The starting design was a 113-residue nanobody set against an AMP-binding enzyme C-terminal domain-containing protein from Burkholderiales.

Target sequence: MIEEPMHGHPAVALAAAVGRPDAHAGEVPAVYVQLRPGATATPAELQDWAQAHIVERAAWPKEVKILPTLPTTPVGKIFKPALTDMEIESVVQDEARSAGISLRSCSVLRDPQRGIVVRWAADQDDGALAQRLGRFTFQTERV

Starting nanobody: QVQLVESGGGLVQPGRSLRLSCAASGYIGSGSALAWYRQAPGKQRELVASIFNEDFKNYADSVKGRFTISRDNGKNTVYLQMNSLKPEDTAVYYCNVSSTDYWGQGTQVTVSS

In silico complex, binder last:
């Protein structure tokens, strides 16, 4: 639904849609794109393409991110868990920035029993980031 | 904005090795793909290597088997180990955080007899 319209853009070699955690909606669409060699396009240009070619407005990505290569398995399939982990870390970094907190580290752990767990460290001594992250569906651990 | 500083370039003979470093001024998490590019005179900048993490690395065919990309998140640093250097590897090498338009100043690598 999302990926096929994105592949219609002449600059796009690969596209992958994953979920981005969202405090209000639970999850919103995020799109990663690998461009064809030598091709140029901006994230804004690809966002406009998505809005013009994806019929369902709820599926419109909030933003399109361009990577030099998408993570693929040896047989060439896109490995979406790596992209999902990138989105989760991006959310945590955005929340830290909003709280005025500098992260020392952030990692995403996938646990069969606990689900997605984000482990993070920062030097600051309040609970502001932990409180902000409590609005999302993933678990967090301050380390 | 994260600032990037490349280092480790130089003049070397064919068959020798160099290790390039790219130091970042701030936290660069796994939420950003890191890459090395190069640009020879009169040519377009080309991707040399990229890394998400140790499980997901990519290389240009021309350097595969000779170059190794790695990252040390504790030091906010990306490395490019370049072995068996050839004259055609001569270029300015740049590191980049591919989710943004950040470019360092580059480091010159010259391979000649």
């Amino acid at each position: 639904m999302i990926e096929e319209p994105m592949h219609g853009h002449p600059a796009v070699a690969l596209a992958a849609a994953v979920g981005r955690p969202d405090a209000h909606a639970g999850e919103v669409p995020a799109v990663y794109v690998q461009l064809r060699p030598g091709a140029t396009a901006t994230p804004a240009e690809l966002q406009d393409w998505a809005q013009a070619h994806i019929v369902e407005r709820a599926a419109w990505p909030k933003e399109v991110k361009i990577l030099p290569t998408l993570p693929t398995t040896p047989v060439g399939k896109i490995f979406k868990p790596a992209l999902t982990d990138m989105e989760i870390e991006s959310v945590v970094q955005d929340e830290a920035r909003s709280a005025g907190i500098s992260l020392r580290s952030c990692s995403v752990l996938r646990d069969p029993q606990r689900g997605i767990v984000v482990r993070w460290a920062a030097d600051q001594d309040d609970g502001a980031l932990a409180q902000r992250l409590g609005r999302f569906t993933f678990q967090t651990e301050r380390v | 904005q994260v600032q990037l500083v490349e280092s480790g370039g130089g003049l070397v003979q064919p068959g020798r090795s160099l290790r390039l470093s790219c130091a970042a001024s701030g936290y660069i998490g796994s939420g950003s793909a890191l890459a090395w590019y190069r640009q020879a005179p009169g040519k377009q900048r080309e991707l040399v290597a990229s890394i998400f993490n140790e499980d997901f690395k990519n290389y240009a065919d021309s350097v595969k088997g000779r170059f190794t990309i790695s990252r040390d998140n504790g030091k906010n640093t990306v490395y490019l180990q370049m072995n068996s250097l050839k004259p055609e590897d001569t270029a300015v090498y740049y590191c980049n955080v591919s989710s943004t338009d950040y470019w360092g100043q580059g480091t010159q690598v010259t391979v000649s007899s």

The nanobody held on mainly through its first two binding loops. In CDR1, Y27 lay against the target's Q93 and the strand from R104 to C106, and joined S30 and G31 in hydrogen bonding to the target's E89. In CDR2, F52 and F56 covered a largely nonpolar stretch of the target including L67, P71, F79 and M86, while S50 and N58 hydrogen bonded to its T69.

Every structure and outcome here was computed by a prediction model, and nothing was measured in a lab. Each step mutated the best design so far, called the parent. Numbering runs sequentially along each chain, without an antibody scheme.

## Step 1: F52D

The binder's F52 packed against the target's L67, P71, L83 and M86. With aspartate in its place, predicted affinity fell sharply, and the parent stayed.

The model could no longer place the nanobody with confidence. A short, charged side chain probably could not replace a ring among these hydrophobic neighbours.

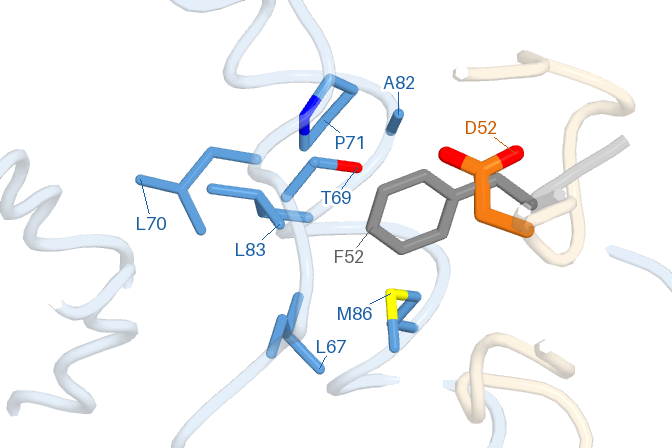
F52D laid onto the parent's pose, with the old side chain gray, the new one orange, and target residues including L67, P71, L83 and M86 blue. In every panel, a dashed line is a polar contact in that particular model; the description keeps to bonds found in a majority of the models.

## Step 2: G31A

G31 in CDR1 touched the target only through a backbone hydrogen bond to E89. Alanine raised predicted affinity and was carried forward.

A31 kept that bond and added packing against the target's D85, M86 and E89. Its methyl group likely filled a small gap beside this helix, and may also have steadied the loop.

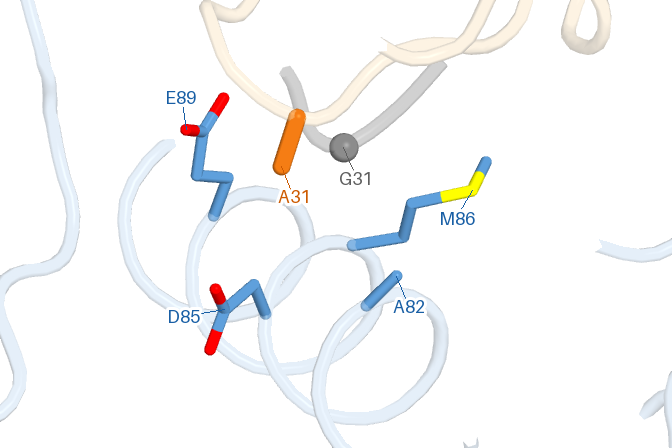
G31A near target residues D85, M86 and E89, with the old binder laid onto the new pose.

## Step 3: N53P and K57T

Neither N53 nor K57, both in CDR2, had a steady contact with the target. When they were mutated together, predicted affinity rose, making this the new parent.

P53 settled against the target's A82, D85 and M86, while T57 stayed out of contact. Nearby, the binder's A33 reached M86 as A31 left it, F52 gained the target's L70, and S30 lost its bonds to E89. Proline's compact, rigid ring is a plausible explanation, but neither mutation was tested alone.

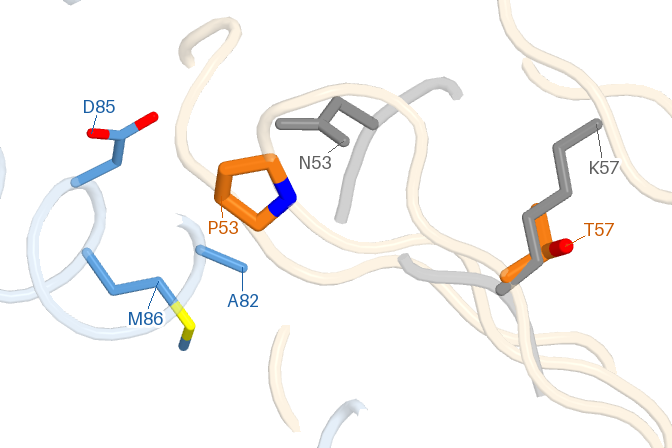
N53P and K57T with target residues A82, D85 and M86, the old binder laid onto the new pose.

## Step 4: F56I

The binder's F56 rested on the target's P71, T72, T73 and F79. Predicted affinity rose with isoleucine, which was kept.

I56 retained P71 and F79, and the binder's N58 gained a hydrogen bond to the target's T72. The smaller side chain may have preserved the useful hydrophobic packing while letting that neighbour move closer.

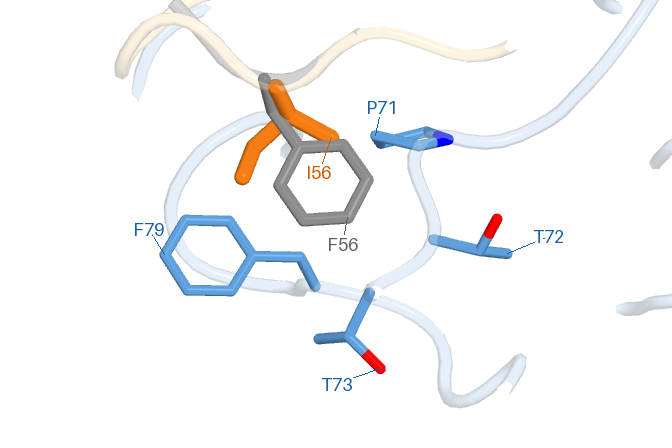
F56I beside target residues P71, T72, T73 and F79.

## Step 5: S99D

S99 in CDR3 made no lasting contact with the target. Aspartate left predicted affinity about level and was not adopted.

D99 did not reach the target either, so its charge presumably had nothing to act on.

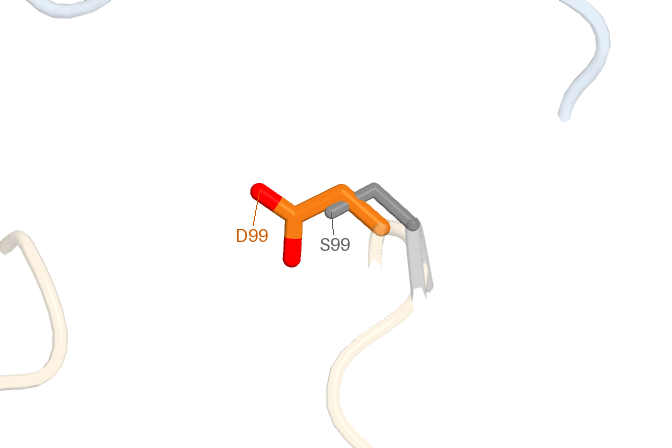
S99D, with no target residue close enough to draw.

## Step 6: S30G and E54L

S30 in CDR1 shared a backbone-to-backbone hydrogen bond with the target's C106. E54 in CDR2 packed on the target's F79 and D85 and formed a salt bridge with R110, though it also sat near D85's like charge. Mutating both barely moved predicted affinity, and the parent remained.

G30 bonded through its backbone to the target's E89 instead, and L54 packed on F79 and P81. The contacts gained and lost may have offset each other.

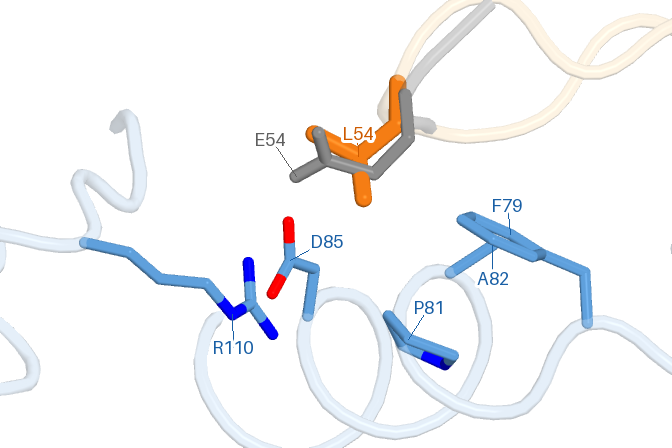
E54L from the double mutant, near target residues F79, P81, D85 and R110.

## Step 7: E54L

Here only the binder's E54 was mutated, from its spot by the target's F79, D85 and R110. Predicted affinity held steady, so the parent was unchanged.

L54 again lay on F79 and P81. Relief from D85's repulsion, plus nonpolar packing, probably made up for the lost salt bridge.

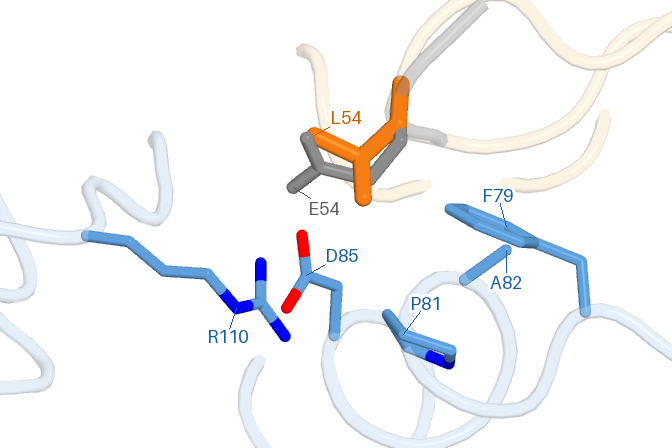
E54L alone, among target residues F79, P81, D85 and R110.

## Step 8: S98P

S98 in CDR3 only grazed the target's L67 and P68. Proline made no real difference to predicted affinity and was dropped.

P98 did pack against P68, while the binder's F52 lost touch with the target's T69. The new contact may have been too peripheral to matter.

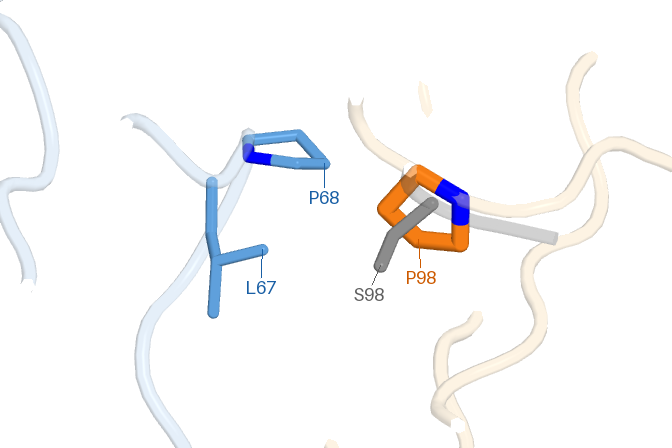
S98P next to target residues L67 and P68.

## Step 9: P53I and N58I

The binder's P53 sat on the target's A82, D85 and M86, and N58 hydrogen bonded to T72, including its backbone. With isoleucine at both positions, predicted affinity fell, and the pair was discarded.

I53 touched the target's F79 and A82 but not D85 or M86. I58 packed on T69 and T72, but its side chain could form no hydrogen bonds. Either loss could explain the decline, which came even though the binder's S30 regained its bonds to the target's E89.

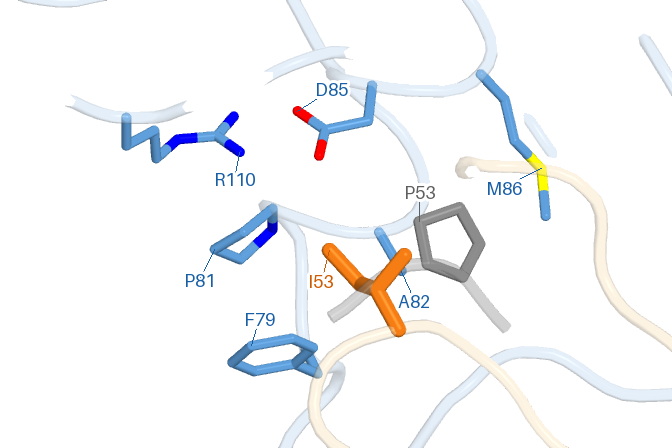
P53I from the double mutant, near target residues F79, A82, D85 and M86.

## Step 10: T100K

T100 in CDR3 had no consistent partner on the target. Predicted affinity was much the same with lysine, and the parent stayed.

Despite its length, K100 found no partner either.

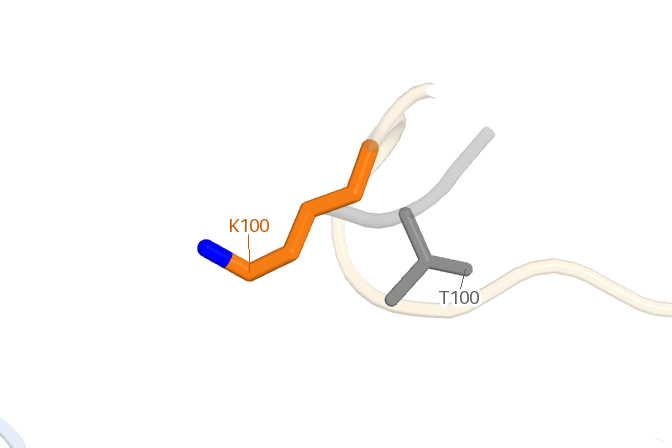
T100K, with no target residue within drawing range.

## Step 11: D101N

The neighbouring D101 also stood clear of the target. Swapping it for asparagine left predicted affinity essentially unchanged, so the mutation was set aside.

N101 remained out of contact, suggesting that charge here mattered little to the interface.

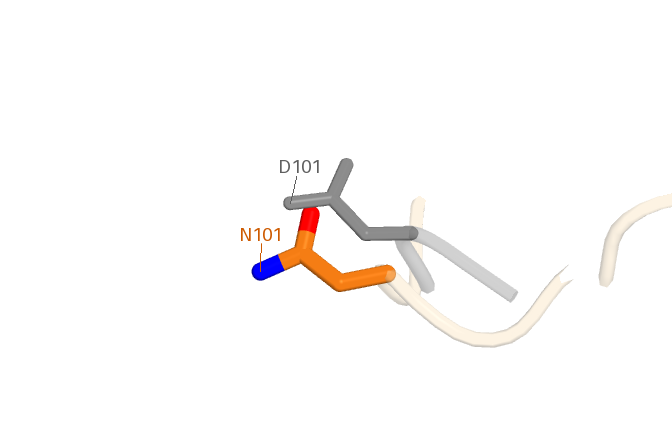
D101N, with no target residue near enough to show.

## Step 12: S30G, A33V and E54L

This step combined the mutations of step 6 with one at the binder's A33, which packed on the target's M86. As before, S30 bonded to the target's C106, and E54 lay by F79, D85 and R110. Predicted affinity rose, and the triple mutant became the parent.

G30 now made backbone hydrogen bonds to both E89 and C106, V33 packed on M86, and L54 covered F79 and P81. Since the other two mutations had been neutral on the same parent, A33V made the difference, at least in their company. Valine's extra bulk probably fitted more snugly against the methionine.

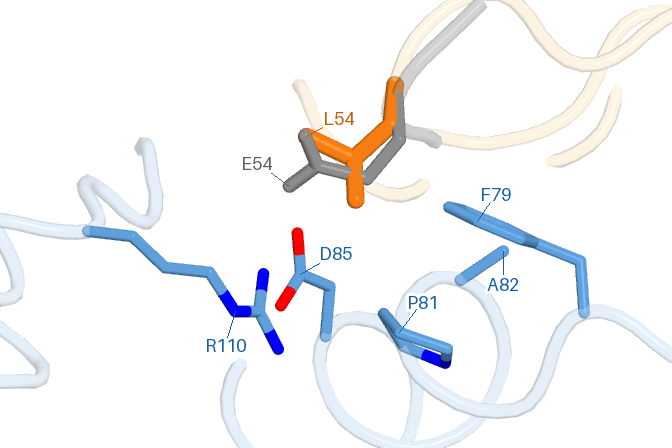
E54L from the triple mutant, near target residues F79, P81, D85 and R110.

## Step 13: F52A

By now the binder's F52 rested on the target's L70 and P71. Trimming it to alanine sent predicted affinity down steeply, and the parent was retained.

A52 reached only P71. The binder's N58 lost its bond to the backbone of the target's L70, and new contacts from V33, L47 and S50 did not compensate. Together with step 1, this suggested that the site needed hydrophobic bulk, beyond simply being free of charge.

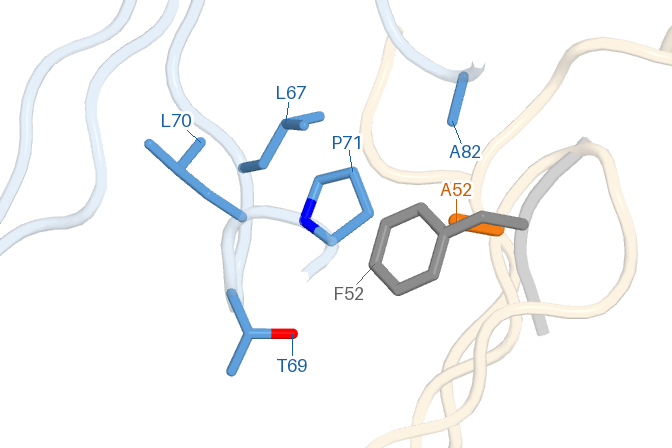
F52A beside target residues L67, L70 and P71.

## Step 14: Y27F

Y27 in CDR1 hydrogen bonded to the target's E89 and packed on Q93 and L103 through C106. On removal of its hydroxyl, predicted affinity rose, and F27 was carried forward.

The ring kept its packing and gave up the hydrogen bond. Contacts alone do not explain the gain, though the hydroxyl may have cost more to pull out of water than its bond repaid.

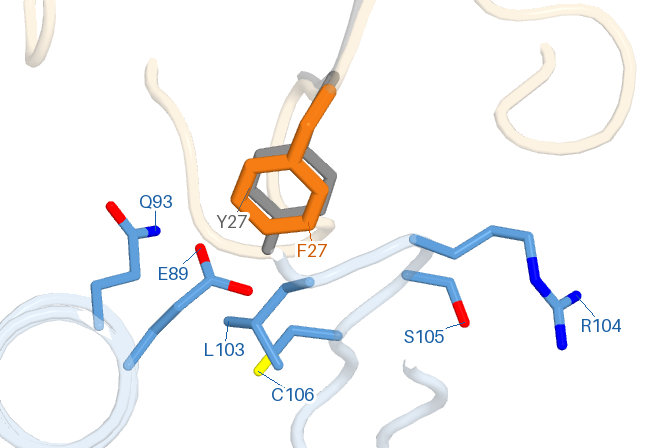
Y27F among target residues E89, Q93 and L103 through C106.

## Step 15: F27G

The binder's F27 lay across the target's Q93 and L103 through C106. Predicted affinity fell when it became glycine, so phenylalanine stayed.

G27 had no steady contact, and the binder's S32 lost a backbone hydrogen bond to the target's E89. The ring likely both covered this surface and helped hold CDR1 in place.

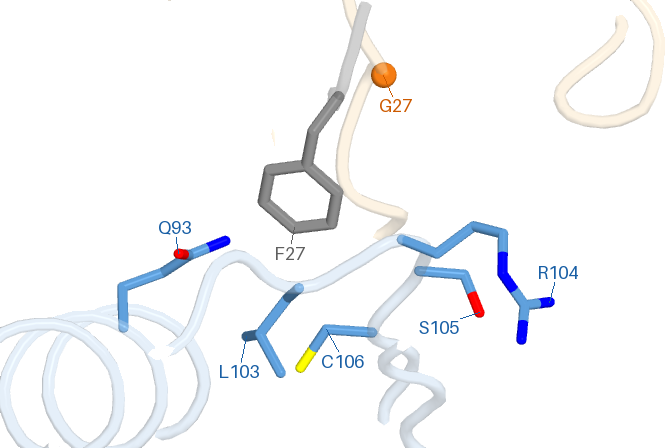
F27G near target residues Q93 and L103 through C106.

## What this target wants

The best design overall came from step 14 and carried Y27F, S30G, G31A, A33V, N53P, E54L, F56I and K57T. Its predicted affinity was far above that of the start, and its interface was modelled with confidence.

Final nanobody: QVQLVESGGGLVQPGRSLRLSCAASGFIGGASVLAWYRQAPGKQRELVASIFPLDITNYADSVKGRFTISRDNGKNTVYLQMNSLKPEDTAVYYCNVSSTDYWGQGTQVTVSS

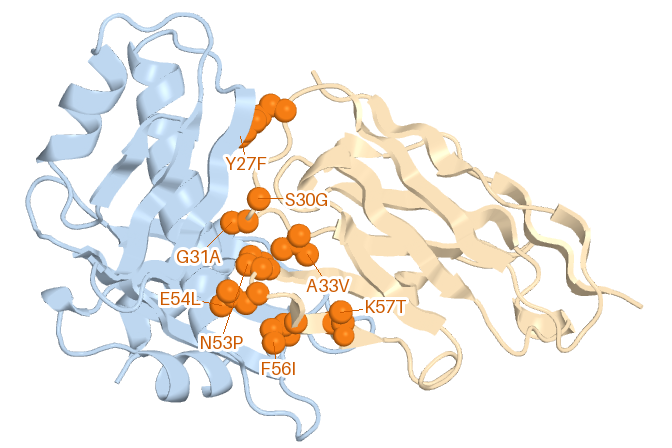
The final complex, with the target pale blue, the binder pale orange, and side chains that differ from the start as orange spheres.

The predictions favor a phenylalanine anchor in each of the binder's first two loops: F27 on the target's Q93 and L103 through C106, and F52 on its L70 and P71. Around them, they favor modest nonpolar side chains, with A31 and V33 against the target's D85 to E89 helix and I56 on its P71 and F79. P53 fits the same pattern, although its effect was never isolated.

The modelled hydrogen bonds come from the backbone of binder residues 30 to 32, directed at the target's E89 and C106, and from N58, facing the target's T69 to T72 loop. Binder position 54 accepts either glutamate or leucine, and the CDR3 mutations tried offered no predicted gain.

The predictions argue against stripping the ring from position 27, putting a small or acidic residue at 52, or replacing P53 and N58 together with isoleucine.